The target is a regulatory protein from unclassified Oscillospiraceae.

Target sequence: MASEFIDIGFGNIAQASRIICVAAAESSPVRRMMQDSKDRGTLVDCCAGKKCKSVIVTDSGLVLTSALSTSDIKEMLG

Starting nanobody binder, numbered sequentially along the chain: QVQLQESGGGLVQPGGSLRLSCAASGTDIGLHLMGWYRQAPGKERELVASIAANGRTRYAESVEGRFTISRDNVKNTLYLQMNSLKPEDTAMYYCRDAIEDSWGQGTQVTVSS

Structure prediction before any mutation:
Amino acid sequence: MASEFIDIGFGNIAQASRIICVAAAESSPVRRMMQDSKDRGTLVDCCAGKKCKSVIVTDSGLVLTSALSTSDIKEMLG
Amino acid sequence: QVQLQESGGGLVQPGGSLRLSCAASGTDIGLHLMGWYRQAPGKERELVASIAANGRTRYAESVEGRFTISRDNVKNTLYLQMNSLKPEDTAMYYCRDAIEDSWGQGTQVTVSS
Repeated sequence: MASEFIDIGFGNIAQASRIICVAAAESSPVRRMMQDSKDRGTLVDCCAGKKCKSVIVTDSGLVLTSALSTSDIKEMLG
Repeated sequence: QVQLQESGGGLVQPGGSLRLSCAASGTDIGLHLMGWYRQAPGKERELVASIAANGRTRYAESVEGRFTISRDNVKNTLYLQMNSLKPEDTAMYYCRDAIEDSWGQGTQVTVSS
């Protein structure tokens, strides 16, 4: 069977099996991780101008930002 | 500015059907994760069904096979077709836009003989 994809906002999709963690975007450690990823060119902004509520860390090292809450993403994963 | 307005609730006998509508204004719901939630008296609000931007749907186990969520992007309206209704489906039903984090005011569904 093909791997399941989930909607991370505005029609952007991520392969569920490649997600390592989903974290709330407002904490200082997560914001630092976002900045580090942005500096390395591994941050993918999927918030489309809306407030980013969550950060999705993938097994490739890409970090995705989403306007969906961690609760909404957890619901879709599980 | 964002408004979600539910309609279509009412009183229905067990085994009956209802179609709920959620008309959206102030936002385009076509690319949003949209959902129907319900809350019965004395219970927590629960997710009933959701539809993602790509059209993928998910359902609570208690309603799967009986309820169908759909969206009309031209009318900017979300629907919930509820068939084979049971007394335990009695609740206030709410429309939610997960991107806008917005809720409608709710529409009452009552299933009783």

Every structure and binding outcome described here is a computational prediction, not a measurement.

## Variant 1

With proline in place of Leu31 and serine in place of both Arg58 and Asp101, the binder would probably bind less well. The starting design remains the template, the best design so far, on which each variant is built.

In the template, Leu31 packs against target Phe10 and shares a backbone hydrogen bond with it, while Arg58 engages target Glu4 and Met76. The variant cannot be placed reliably. Proline may distort CDR1 and serine may be too short at position 58, but the effects cannot be separated.

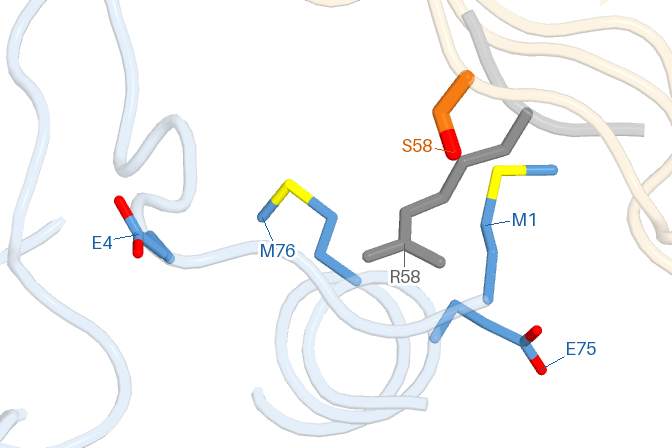
Serine (orange) in place of binder Arg58 (gray), with target Glu4, Glu75 and Met76 (blue). Only one of the repeated predictions is pictured each time, with dashes for its possible hydrogen bonds; the text goes by what most predictions agree on, which may be fewer bonds.

## Variant 2

This variant has isoleucine in place of Leu33, methionine in place of Arg58 and valine in place of Arg96. The predicted verdict is a severely impaired binder.

No dependable pose emerges. Valine cannot reproduce the salt bridge from Arg96 to target Asp72, and isoleucine may fit less well than leucine against target Leu68 and Met76.

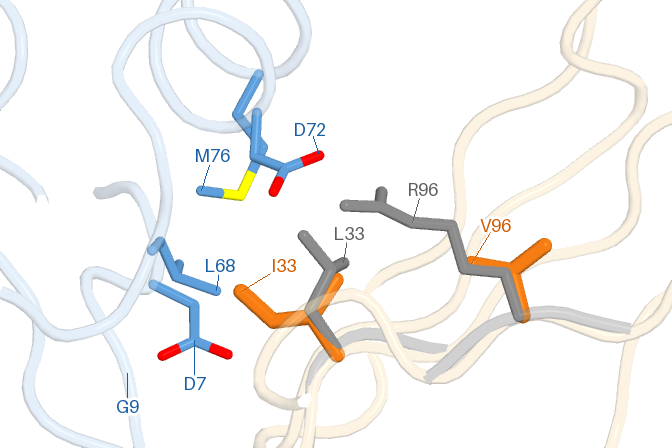
Isoleucine and valine in place of binder Leu33 and Arg96, overlaid on the template pose near target Leu68, Asp72 and Met76.

## Variant 3

Putting phenylalanine in place of Leu33, valine in place of Ala52 and threonine in place of Arg56 is predicted to be neutral for binding, and the template stays.

Binder positions 33 and 52 keep their packing partners, but Thr56 loses arginine's contacts with target Glu4 and Phe5. The Leu31 hydrogen bond and Arg58 salt bridge also disappear. New packing between binder Ile99 and target Ala67 may partly compensate.

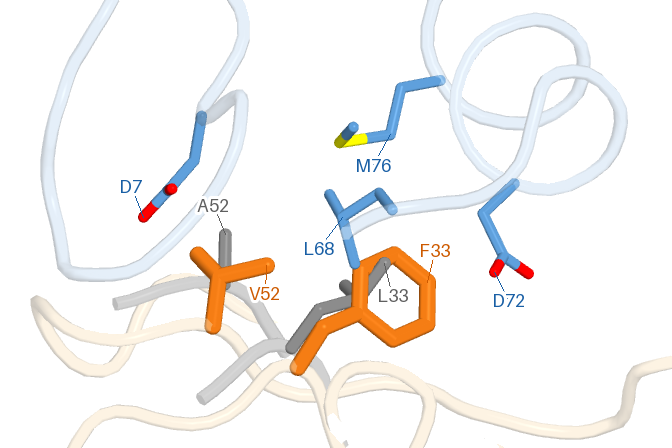
Phenylalanine and valine in place of binder Leu33 and Ala52, with target Asp7, Leu68 and Met76.

## Variant 4

With only phenylalanine in place of Leu33, the binder is expected to underperform the template.

Both side chains rest against target Leu68 and Met76, so the contacts do not explain the loss. The rigid ring may fit this hydrophobic patch less well, a cost that the other replacements in variant 3 perhaps offset.

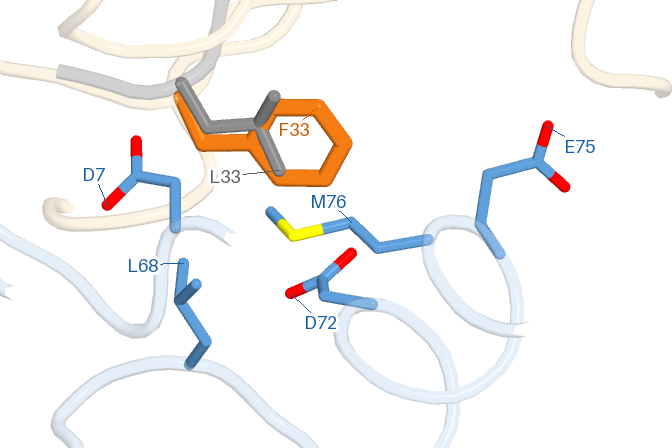
Phenylalanine in place of binder Leu33, with target Leu68, Asp72 and Met76.

## Variant 5

Glycine in place of Asp101 leaves predicted affinity about level, and is not carried forward.

Either residue only grazes target Lys53, which suggests that the carboxylate contributes little in this template.

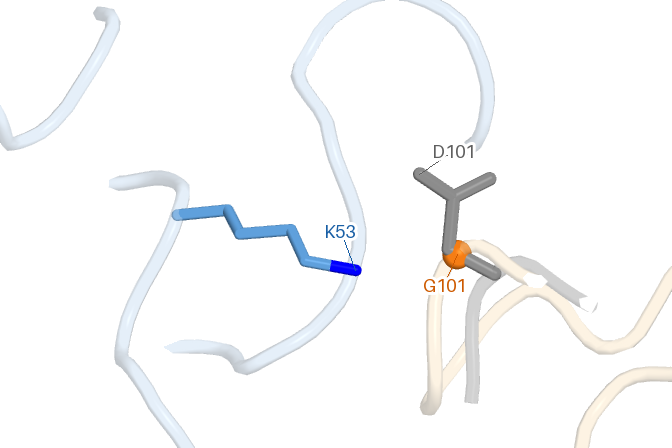
Glycine in place of binder Asp101, with target Lys53.

## Variant 6

If glycine were put in place of Ala98, binding would probably improve. This variant becomes the template.

Alanine makes marginal contact with target Lys53, Leu68 and Asp72, whereas glycine forms a backbone hydrogen bond to that lysine. In CDR2, Ala53 now reaches target Phe10 and Asn54 engages target Asp7, although Arg58 loses its salt bridge. Removing the methyl group may let CDR3 relax and the binder settle closer.

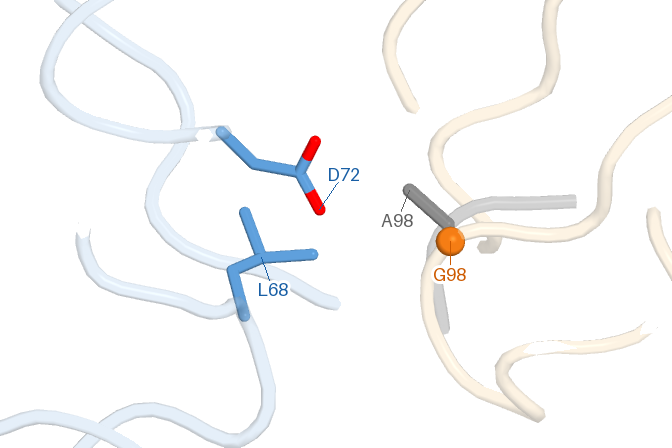
Glycine in place of binder Ala98, with target Leu68 and Asp72.

## Variant 7

Here the binder carries lysine in place of Arg96, valine in place of Ile99 and serine in place of Glu100. The computed verdict is a much poorer binder.

In the template, Arg96 pairs with target Asp72 and Glu100 with target Lys50, while Ile99 lies against target Phe10, Lys50 and Leu68. The variant's pose is uncertain, but shortening all three side chains and removing a charge plausibly undermines CDR3's hold.

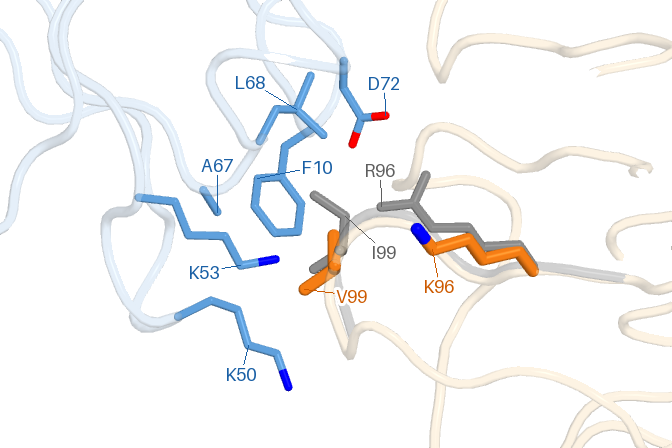
Lysine and valine in place of binder Arg96 and Ile99, overlaid on the template pose near target Phe10, Leu68 and Asp72.

## Variant 8

Introducing histidine in place of both Leu33 and Ala53, with isoleucine in place of Gly98, is predicted to hurt binding greatly.

The complex cannot be modelled with confidence. Histidine brings polar rings to where Leu33 meets target Leu68, Asp72 and Met76 and where Ala53 meets target Phe10. Isoleucine adds bulk where even alanine is less favorable than glycine. Any of these could contribute.

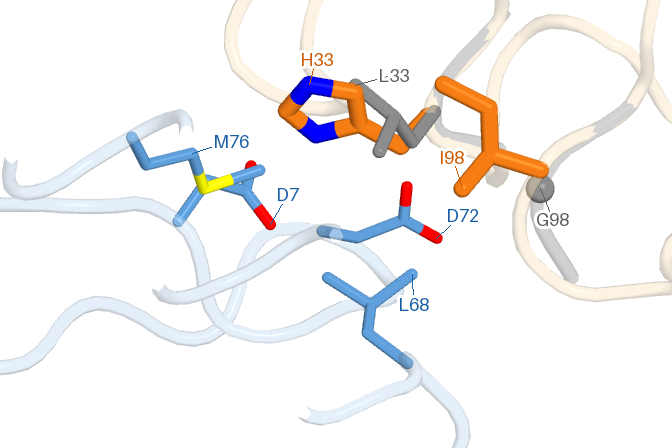
Histidine and isoleucine in place of binder Leu33 and Gly98, overlaid on the template pose near target Leu68, Asp72 and Met76.

## Variant 9

With isoleucine in place of Asp28, serine in place of Asn54 and glutamate in place of Asp101, the binder is expected to track the template closely. None is adopted here.

Binder position 28 has no stable contact either way. Ser54 adds a hydrogen bond to target Asp7, and Glu101 keeps the template's salt bridge to target Lys53 while adding packing. The loss of packing between binder Leu31 and target Phe10 may cancel these gains.

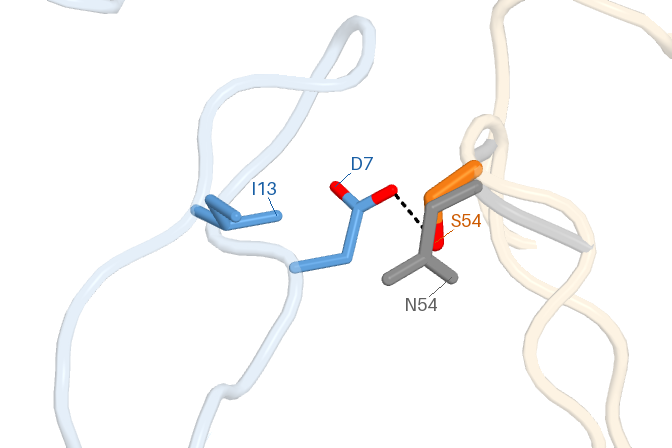
Serine in place of binder Asn54, with target Asp7 and Ile13.

## Variant 10

Tyrosine in place of Leu33, leucine in place of Gly98 and arginine in place of Asp101 give a large loss of predicted affinity.

Without a trustworthy pose, the cause is conjectural. Larger residues at binder positions 33 and 98 may crowd target Leu68 and Asp72, and arginine puts a like charge where aspartate pairs with target Lys53.

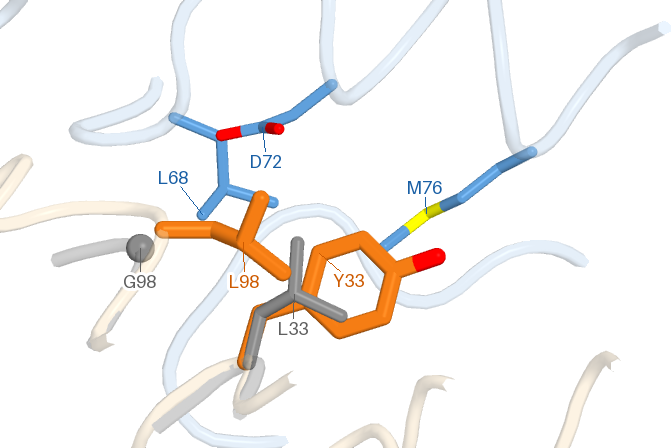
Tyrosine and leucine in place of binder Leu33 and Gly98, overlaid on the template pose near target Leu68, Asp72 and Met76.

## Variant 11

If lysine were put in place of Arg58, binding would probably be little changed. The template is retained.

Arginine packs against target Met76 and hydrogen-bonds to its backbone, while lysine leans on neighboring Glu75 of the target. The two long, positive side chains appear to serve similarly at the end of this helix.

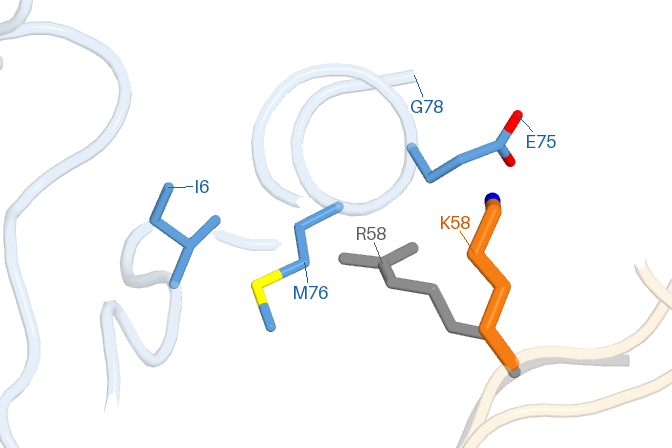
Lysine in place of binder Arg58, with target Glu75 and Met76.

## Variant 12

The sole replacement is tyrosine in place of Gly98. The predicted verdict is a greatly weakened binder.

The ring lies against target Asp72, and the backbone hydrogen bond to target Lys53 disappears. Binder Leu33 leaves target Leu68 and Asp72 for Asp7, binder Leu31 stops packing against target Phe10, and binder Tyr37 picks up target Glu75. Bulk at position 98 seems to push the whole binder out of register.

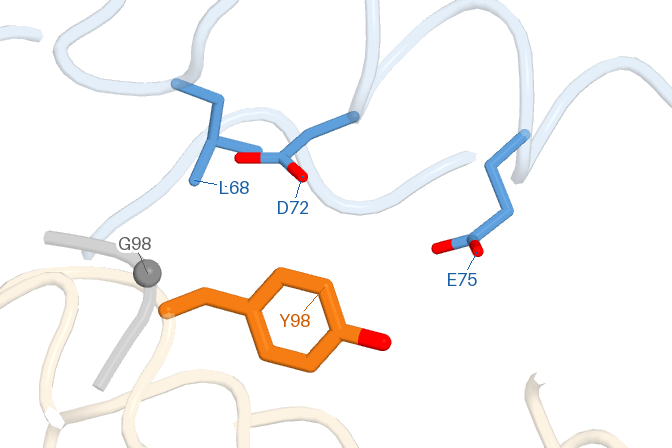
Tyrosine in place of binder Gly98, with target Leu68, Asp72 and Glu75.

## Variant 13

Combining methionine in place of Leu31, tyrosine in place of Arg58 and phenylalanine in place of Ile99 sharply reduces modelled binding.

No reliable arrangement is found. Binder Ile99 normally sits among target Phe10, Lys50 and Leu68, where an aromatic ring may not fit, although this replacement is not tested alone.

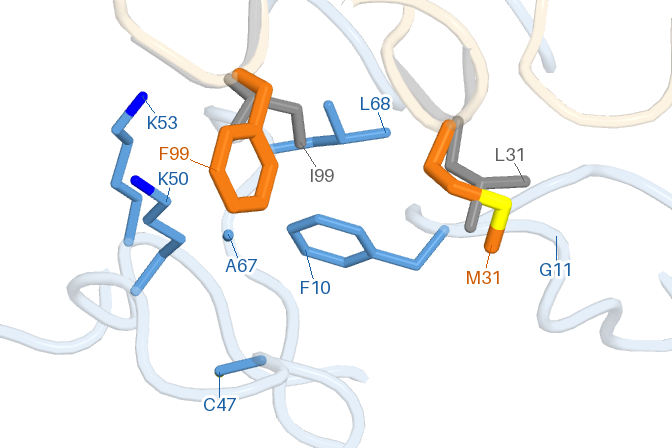
Methionine and phenylalanine in place of binder Leu31 and Ile99, overlaid on the template pose near target Phe10, Lys50 and Leu68.

## Variant 14

With methionine in place of Leu31, lysine in place of Arg58 and glutamate in place of Asp101, the binder is expected to outbind the template. All three are carried forward.

Met31 still packs against target Phe10, without the backbone hydrogen bond, and Lys58 shifts to target Glu75. The longer Glu101 both pairs with and packs against target Lys53, which may help. However, Lys58 and Glu101 each appear in a neutral variant, so no single replacement can be credited.

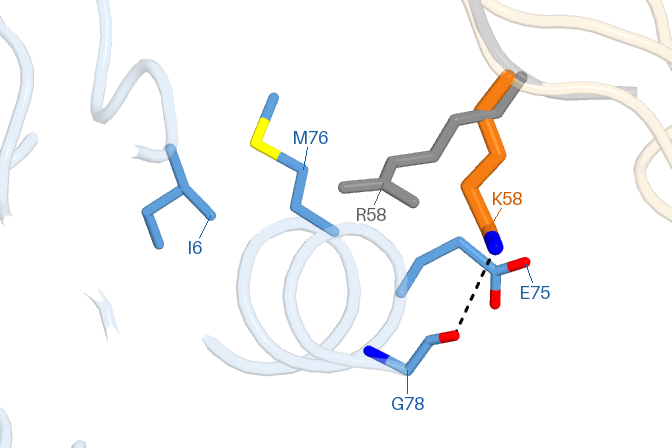
Lysine in place of binder Arg58, with target Ile6, Glu75 and Met76.

## Variant 15

Leucine in place of Ala52, arginine in place of Lys58 and proline in place of Arg96 produce a steep fall in predicted affinity.

The binding mode is unresolved. Proline cannot form the salt bridge to target Asp72 and may distort the base of CDR3, while leucine may crowd target Asp7. Arg58, present in earlier templates, is a less likely cause.

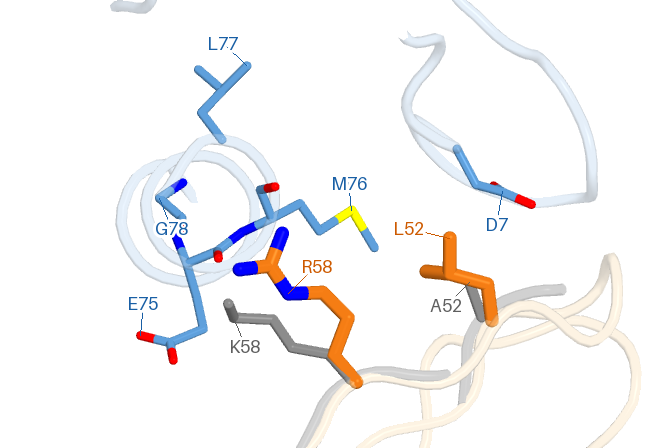
Leucine and arginine in place of binder Ala52 and Lys58, overlaid on the template pose near target Asp7, Glu75 and Met76.

## Variant 16

If the binder had threonine in place of Met31, serine in place of Asn54 and phenylalanine in place of Arg56, binding would probably be stronger. This variant becomes the template.

Arg56 hydrogen-bonds to the backbone of target Phe5, whereas Phe56 covers the hydrophobic strand residues Phe5, Ile6 and Ile13 of the target. Ser54 adds a hydrogen bond to target Asp7, and Thr31 merely brushes target Phe10. The aromatic packing is a plausible source of the gain, though it is not isolated.

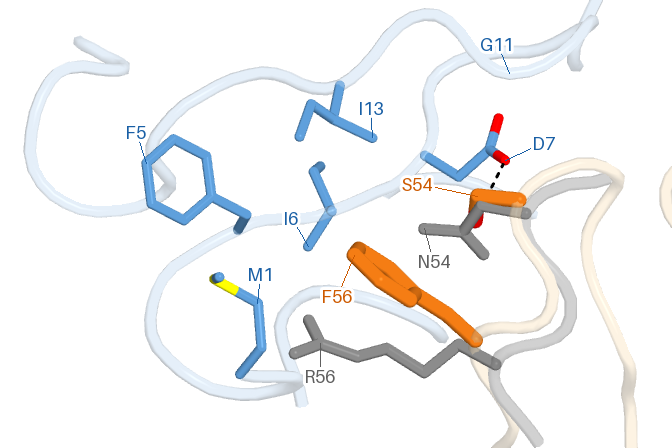
Serine and phenylalanine in place of binder Asn54 and Arg56, with target Phe5, Ile6, Asp7 and Ile13.

## Variant 17

This variant has glutamate in place of Thr31, arginine in place of Phe56 and tyrosine in place of Gly98. The computed verdict is a far weaker binder, and the template stands.

Its pose is too uncertain to interpret. Tyr98 is very damaging alone in variant 12 and could suffice here. Removing the Phe56 ring and placing a charge near target Phe10 may add to the loss.

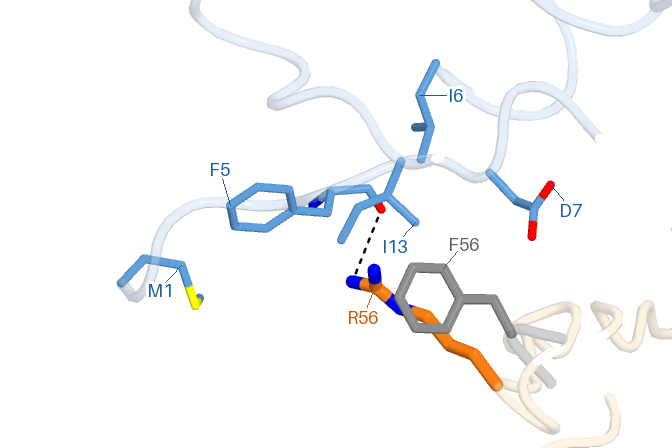
Arginine in place of binder Phe56, with target Phe5, Ile6 and Ile13.

## Final design and target preferences

Variant 16 is the best design overall, with a confidently modelled interface and far better predicted binding than the start. It carries Thr31, Ser54, Phe56, Lys58, Gly98 and Glu101.

Final sequence: QVQLQESGGGLVQPGGSLRLSCAASGTDIGTHLMGWYRQAPGKERELVASIAASGFTKYAESVEGRFTISRDNVKNTLYLQMNSLKPEDTAMYYCRDGIEESWGQGTQVTVSS

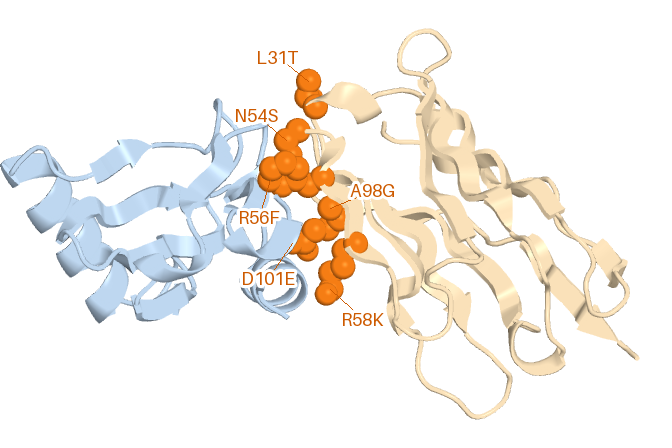
The final complex, with the target in pale blue, the binder in pale orange and side chains that differ from the start as orange spheres.

The predictions favor hydrophobic side chains of matched size: leucine at binder position 33 against target Leu68 and Met76, isoleucine at 99 against target Phe10, Ala67 and Leu68, and phenylalanine at 56 over target Phe5, Ile6 and Ile13. Around these, the best design pairs binder Arg96 with target Asp72, binder Glu100 with target Lys50, and binder Glu101 with target Lys53. Small binder residues at 52 to 54 fit around target Asp7, while binder Leu47 and Lys58 rest on target Glu75. Binder position 31 accepts leucine, methionine or threonine, and 58 accepts arginine or lysine.

The clearest predicted preferences, supported by single replacements, are for glycine at 98 and against tyrosine there or phenylalanine at 33. Combined replacements suggest, less firmly, avoiding other bulky residues at 98, loss of Arg96 or Glu100, resizing of Ile99 and a positive charge facing target Lys53.